# Designing a minibinder for Peptidase S24-like from Eubacteriales

Target sequence (possibly one domain of the protein): MAKVVKQVKSELIFPIIKEILDTGKSTRITVTGLSMYPFLREHIDSVELSNTSFINIHRGDIVMILRDSNEYVMHRVYRKEIDCFYIVGDAQQWIEGPLRPDQLVAIIIAVWRENKRIECINIWWRLLSSVWLLLLPLRCFIIRTYPKIRKLI

Starting binder: QEYESDEAFAAAMLEAVRNPKNLGPFDPDDDDDDPAIRNVERPDPETGRLEPYLAFDGIPIIILN

Here is the predicted structure of the unmutated complex.
Amino acid sequence: MAKVVKQVKSELIFPIIKEILDTGKSTRITVTGLSMYPFLREHIDSVELSNTSFINIHRGDIVMILRDSNEYVMHRVYRKEIDCFYIVGDAQQWIEGPLRPDQLVAIIIAVWRENKRIECINIWWRLLSSVWLLLLPLRCFIIRTYPKIRKLI
Amino acid sequence: QEYESDEAFAAAMLEAVRNPKNLGPFDPDDDDDDPAIRNVERPDPETGRLEPYLAFDGIPIIILN
């Protein structure tokens, strides 16, 4: 790794990304963090971000939000209500919310894995996303009890 | 072009966003020197895999948390 790169704090770069998205263009970034495993793998997968609005997001979409702590987070929409929404990381057990519509930064429209582009509107992607969210209540139950049950079995 | 600080780099990039000619199609297959803001493929510093990085003035950006 001999090439010059610029390391930039997320708080400086994501506002610029938001400006790019506001022009109607998408941007592609490499996945960092483990909270969206296995759907998004750190340093292996990349995602295309696009502009969106609160009206246009739905359960199962992957979105980027800005927490009041100034952290940018990329998680899956769990539930949307009239004036707020809730998100959950695919590798996490806790649901975050209520989030305000103004905390919404972007939506993921495609995932790149091994040089293949998977659109998030693809029916198989949507099916897997829905199945994963359906399993959340069961997964939370399993995680609380499963290590003990598995050791007995 | 060289930038004195991360803030100067970010400010120049933000100004560049105002002109649509600086925003490329984010297609890594086009390696011509056109849009100032585009994706480039570089080896990821942690894994060595070729991954797309957002770049400004040909300089790939690593996002720090």

All structures here are computed, so every effect on binding is a prediction rather than a measurement.

## Trial 1

Q: The starting binder is the reference, the best design so far. What does M13D do to it?

A: The modelled interface deteriorates sharply, and the edit is dropped. In the binder's first helix, Met13 lies against target Ile13 and Ile16. With aspartate, no reliable complex emerges, probably because a short, charged side chain is costly to bury against isoleucines.

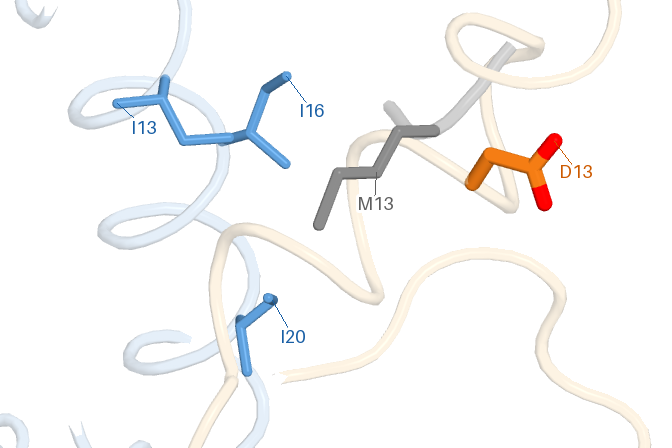
M13D, overlaid on the reference pose near target Ile13, Ile16 and Ile20, with the old side chain gray, the new one orange and target residues blue. Only one of the repeated predictions is pictured each time, with dashes for its possible hydrogen bonds; the discussion ignores those that don't recur across predictions.

## Trial 2

Q: How does L54V, in the binder's second strand, compare?

A: Predicted affinity is lower, so Leu54 stays. Leucine reaches target Ile17, whereas valine only grazes target Thr27. Valine is also hydrophobic, which suggests that reach matters here. A salt bridge appearing between binder Arg18 and target Glu19 does not compensate.

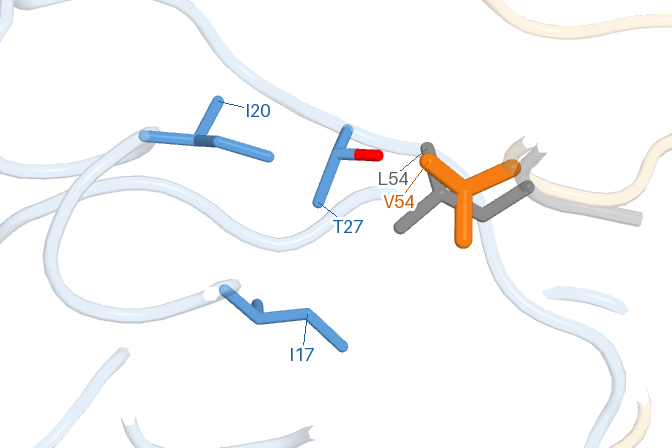
L54V beside target Ile17, Ile20 and Thr27.

## Trial 3

Q: What follows from R42F+D44N+I62F?

A: The modelled interface improves, and this becomes the reference. In the binder's first strand, Arg42 hardly meets target Lys3, but Phe42 rests on target Val5. Asn44 keeps the hydrogen bond to target His43, though not the packing. In the third strand, Phe62 preserves isoleucine's contacts with target Val5 and Gln7 and its backbone bonds to target Lys6 and Val8. Better nonpolar cover of Val5 is a plausible cause, but no edit is tested alone.

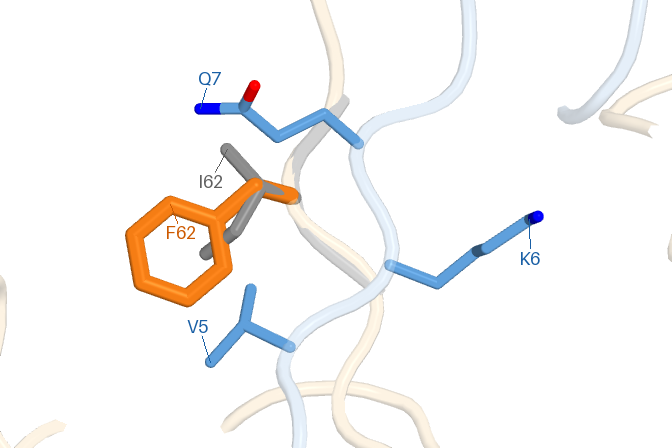
I62F beside target Val5, Lys6 and Gln7.

## Trial 4

Q: How does the binder respond to A10E+R18K+L23F?

A: It comes out behind in the prediction, and the reference stands. On the helix, Glu10 settles against target Leu12, while Lys18 makes no lasting contact. Loop residue Phe23 adds target Glu19 and Ile20 to its neighbours but stops packing against target Lys25. Meanwhile, binder Phe9, Leu14 and Val17 lose target Val8, Glu19 and Ile20, respectively, despite some gains elsewhere. The edits may together shift the helix.

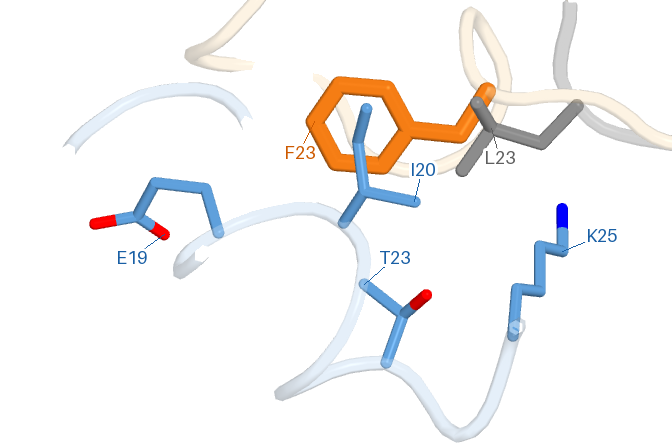
L23F among target Glu19, Ile20, Thr23 and Lys25.

## Trial 5

Q: What is the effect of F26L+P52L?

A: Predicted affinity is higher, and both edits carry forward. In the binder's loop, Phe26 has no stable partner. Leu26 nestles against target Ser26, Thr27, Arg28 and Glu48, and its backbone hydrogen-bonds to Arg28. In the second strand, Leu52 retains proline's packing on target Arg28 and backbone bond to target Thr30, but loses target Ser46. The newly engaged loop is the likelier explanation, although the edits are not separated.

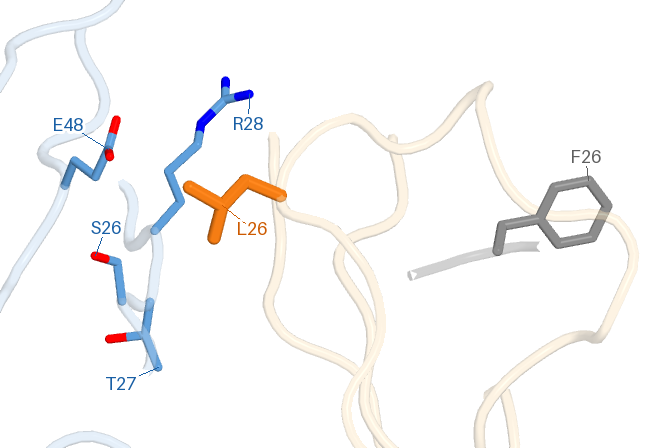
F26L near target Ser26, Thr27, Arg28 and Glu48, with the old binder overlaid on the new pose.

## Trial 6

Q: Where does I37V+L54V leave the design?

A: It falls far behind in the prediction and is discarded. Binder Ile37, in the first strand, brushes target Ile20, while Leu54 meets target Ile17. With both shortened, the binder has no dependable placement. L54V is already unfavourable alone, and trimming Ile37 may further thin the cover over these target isoleucines.

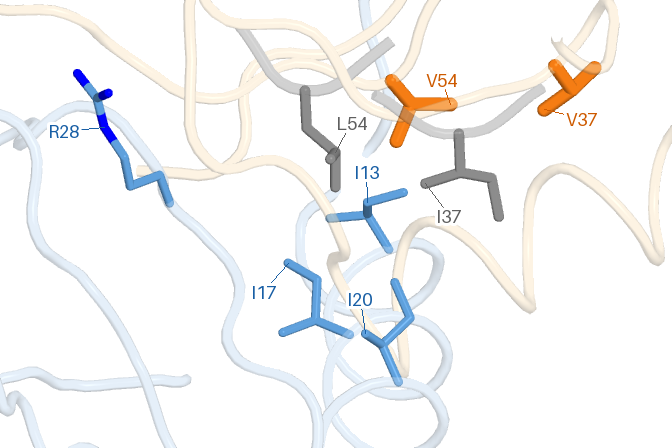
L54V and I37V, overlaid on the reference pose near target Ile13, Ile17, Ile20 and Arg28.

## Trial 7

Q: What happens with M13L+N39D+N65F?

A: The set is expected to hurt considerably and is not kept. Binder Leu13 holds target Ile16 but loses Ile13. Asp39 forfeits asparagine's hydrogen bond to the backbone of target Arg28, perhaps because aspartate cannot donate one. Binder Leu26 also loses target Ser26, Thr27 and its Arg28 bond. Terminal Phe65 gains packing against target Ser10, Phe14 and Thr32, evidently without offsetting the losses.

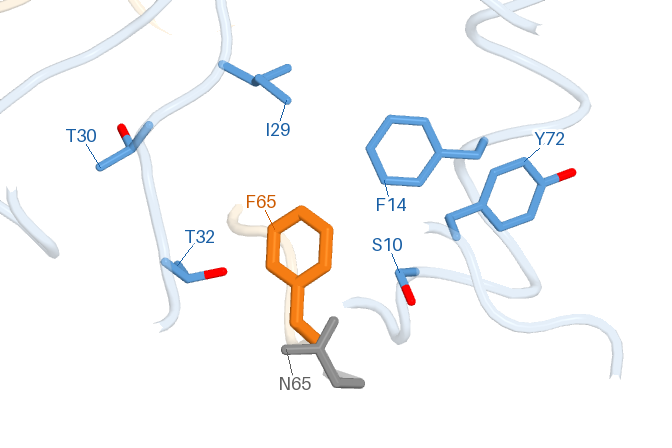
N65F near target Ser10, Phe14 and Thr32.

## Trial 8

Q: What does P28E, in a binder loop, change?

A: Predicted affinity is much lower, so proline remains. Binder Pro28 only skims target Arg28, and glutamate forms no steady contact despite having the opposite charge to arginine. Nearby, binder Leu26 loses its hold on target Arg28 and Glu48. Proline's rigid ring may shape the loop that presents Leu26.

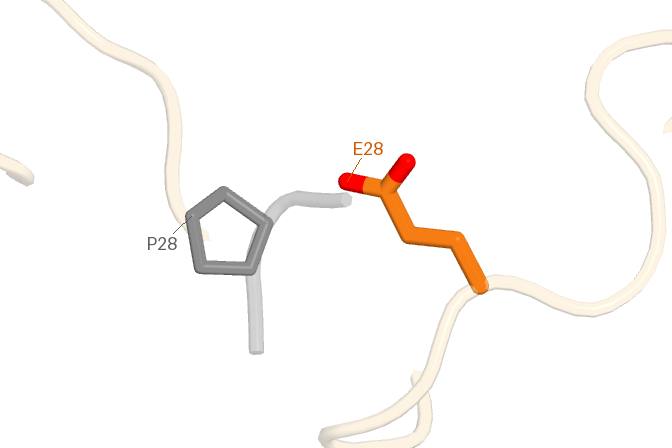
P28E, with the old binder overlaid on the new pose and no target residue near enough to draw.

## Trial 9

Q: How does V17A, in the binder's helix, fare?

A: Predicted affinity is essentially unchanged, and the reference keeps Val17. Alanine still touches target Glu19 and Ile20, while binder Arg18 gains a salt bridge to Glu19. Valine's extra bulk appears dispensable.

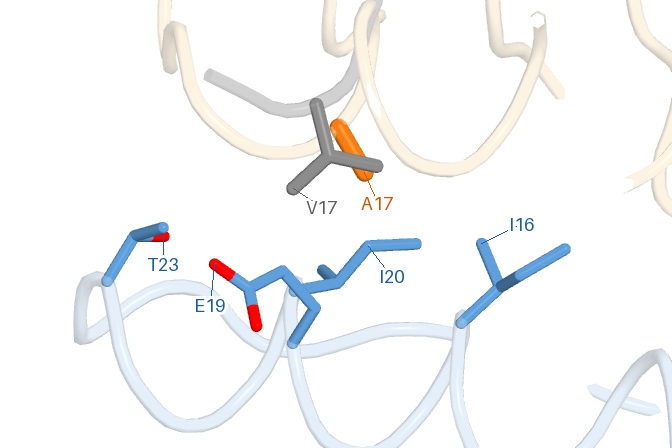
V17A beside target Ile16, Glu19, Ile20 and Thr23.

## Trial 10

Q: What comes of P60A, in the binder's third strand?

A: It comes out about level in the prediction and is not adopted. Alanine preserves the packing on target Val5 and the backbone bond to target Lys6. It adds a backbone bond to target Val4, consistent with having the amide hydrogen that proline lacks. However, binder Pro45 and Phe62 lose contact with Val5, which may cancel the gain.

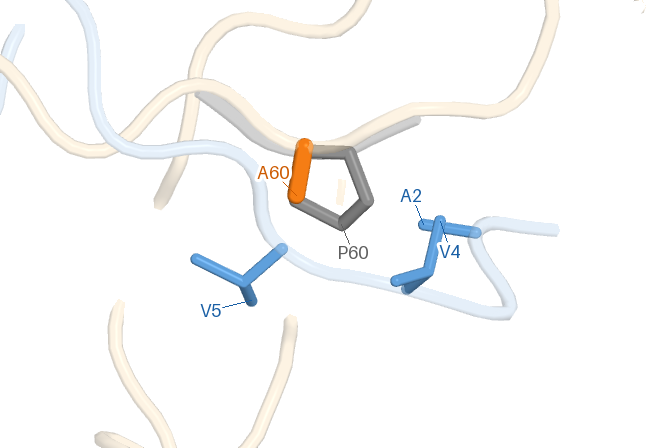
P60A beside target Ala2, Val4 and Val5.

## Trial 11

Q: How does P28A+R49Q compare with the reference?

A: The pair is expected to impair binding and is set aside. Binder Pro28 lightly touches target Arg28, and second-strand Arg49 lightly touches target His43. Neither replacement holds a contact. Such small losses explain little, though an effect on loop shape would agree with P28E.

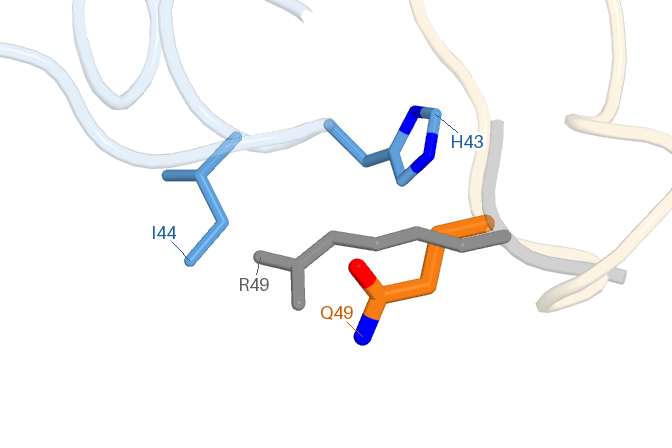
R49Q near target His43 and Ile44.

## Trial 12

Q: What does N39H do in the binder's first strand?

A: It is predicted to improve binding and joins the reference. Histidine keeps asparagine's hydrogen bond to the backbone of target Arg28, adds one to target Thr27 and packs against both residues. Binder Glu51 and Leu52 also gain contact with target Thr30 and Ser46, respectively. A ring offering both a hydrogen-bond donor and a flat surface seems well suited to this strand edge.

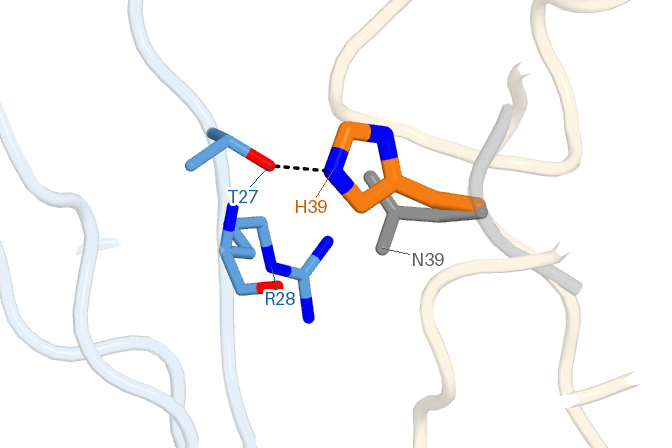
N39H beside target Thr27 and Arg28.

## Trial 13

Q: What is the result of L52E?

A: The modelled interface deteriorates severely, and Leu52 is retained. This binder leucine lies against target Arg28 and Ser46, with its backbone bonded to target Thr30. Glutamate leaves the binding pose uncertain. Since proline and leucine are both accommodated, the position probably needs a nonpolar side chain, even beside an arginine.

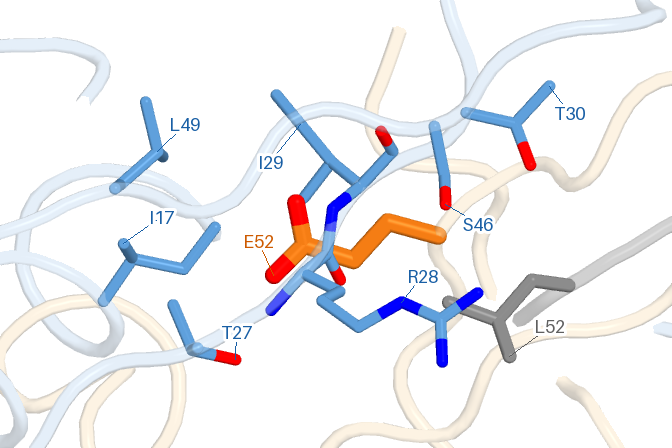
L52E, overlaid on the reference pose near target Arg28, Ile29, Thr30 and Ser46.

## Trial 14

Q: How does L26Y+I61V+F62Y perform?

A: It comes out behind in the prediction, leaving the reference unchanged. Binder Tyr26 gives up all of leucine's contacts, which now include target Trp112. Val61 still meets target Val8 and Ile13, and Tyr62 keeps its strand pairing while adding a hydrogen bond to target His43. Suspicion falls on Tyr26, since phenylalanine also fails to engage there, but this is not isolated.

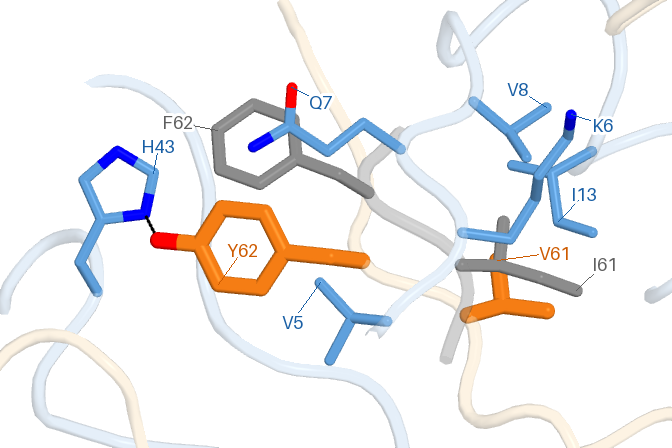
F62Y and I61V near target Val5, Gln7, Val8, Ile13 and His43.

## Trial 15

Q: What happens with F9H+M13Y+H39Q?

A: Predicted affinity is far lower, and none of the edits is kept. In the reference, binder Phe9 covers target Lys6 and Val8, Met13 meets target Ile16, and His39 bonds to target Thr27 and Arg28. The variant yields no trustworthy pose. More polar helix side chains or loss of the His39 ring could each contribute.

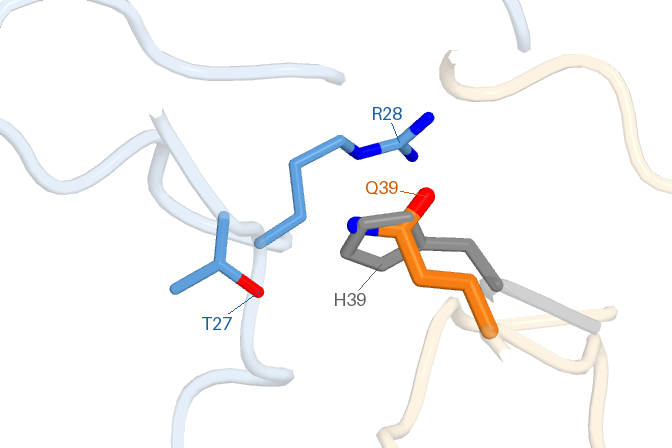
H39Q, overlaid on the reference pose beside target Thr27 and Arg28.

## Trial 16

Q: Where does L26V+R49A+P60A stand?

A: These edits are expected to hurt greatly and are dropped. The model cannot settle on a complex, so new contacts are unknown. P60A is neutral alone in an earlier reference, and binder Arg49 only brushes target His43 and Ile44. That points tentatively to Val26, which may be too short to fill leucine's site around target Arg28.

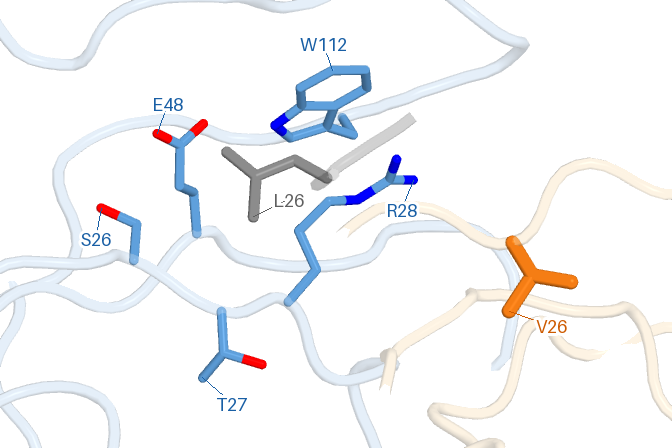
L26V, overlaid on the reference pose near target Ser26, Thr27, Arg28, Glu48 and Trp112.

## Trial 17

Q: What is the effect of L26Y+N44L+F62I?

A: The design lands well behind in the prediction, and the reference holds. No credible binding arrangement is found. Binder Tyr26 again replaces the well-connected leucine, Leu44 removes a polar group near target His43, and Ile62 restores the starting residue beside target Val5 and Gln7. The result is poorer than the earlier Tyr26 combination, so the accompanying edits probably matter too.

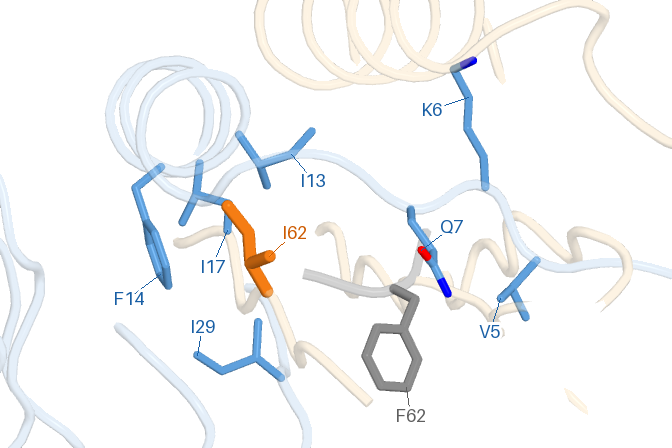
F62I, overlaid on the reference pose near target Val5, Lys6 and Gln7.

## Trial 18

Q: How does F9M+P60Q fare?

A: The modelled interface deteriorates markedly, so neither edit is carried forward. Binder Met9 keeps target Lys6 but loses Val8. Gln60, like Ala60, adds a backbone bond to target Val4, yet binder Phe42, Phe62 and Ile63 lose target Val4, Val5 and Phe14, respectively. Looser nonpolar packing may outweigh the extra bond, though either edit could be responsible.

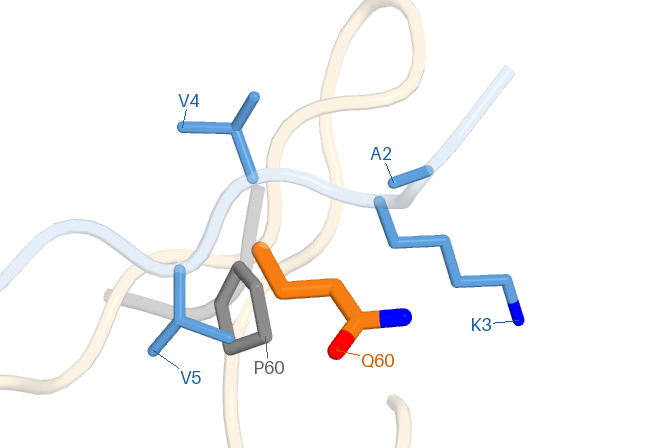
P60Q beside target Ala2, Lys3, Val4 and Val5.

## What this target wants from a binder

The best design is the reference from trial 12, carrying F26L+N39H+R42F+D44N+P52L+I62F. It comes out far ahead of the start in the prediction, with a confidently modelled interface.

Final binder: QEYESDEAFAAAMLEAVRNPKNLGPLDPDDDDDDPAIRHVEFPNPETGRLELYLAFDGIPIFILN

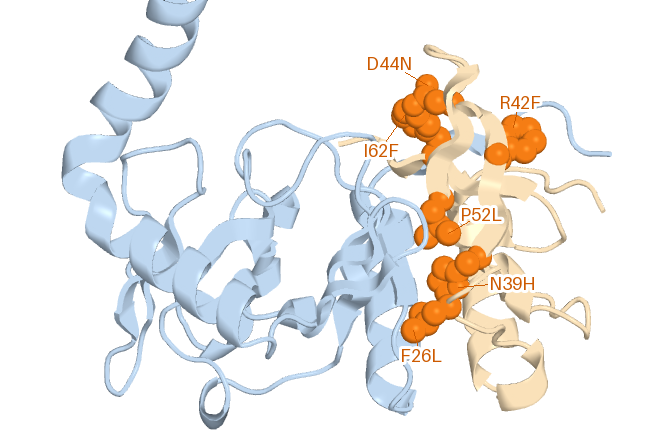
The final complex, with the target pale blue, the binder pale orange and side chains that differ from the start as orange spheres.

The predictions favor a binder strand, Pro60 to Leu64, whose backbone pairs with target Lys6, Val8 and Ser10. Hydrophobic side chains accompany that pairing: binder Ile61 and Ile63 meet target Ile13, while Phe42 and Phe62 cover target Val5. On the helix, the predictions favor keeping binder Phe9 against target Val8 and Met13 against target Ile16, although most substitutions there come bundled with other edits. Binder position 17 tolerates alanine.

Around target Thr27 and Arg28, the predictions favor leucine at binder position 26, a hydrogen-bonding histidine at 39 and a nonpolar residue at 52. They also support keeping binder Pro28, probably for loop shape, and the full length of Leu54.

The models argue against acidic residues at binder positions 13, 28 and 52 and, less directly, against aromatic or shortened side chains at 26. An added salt bridge or hydrogen bond is not expected to help when the surrounding packing is lost.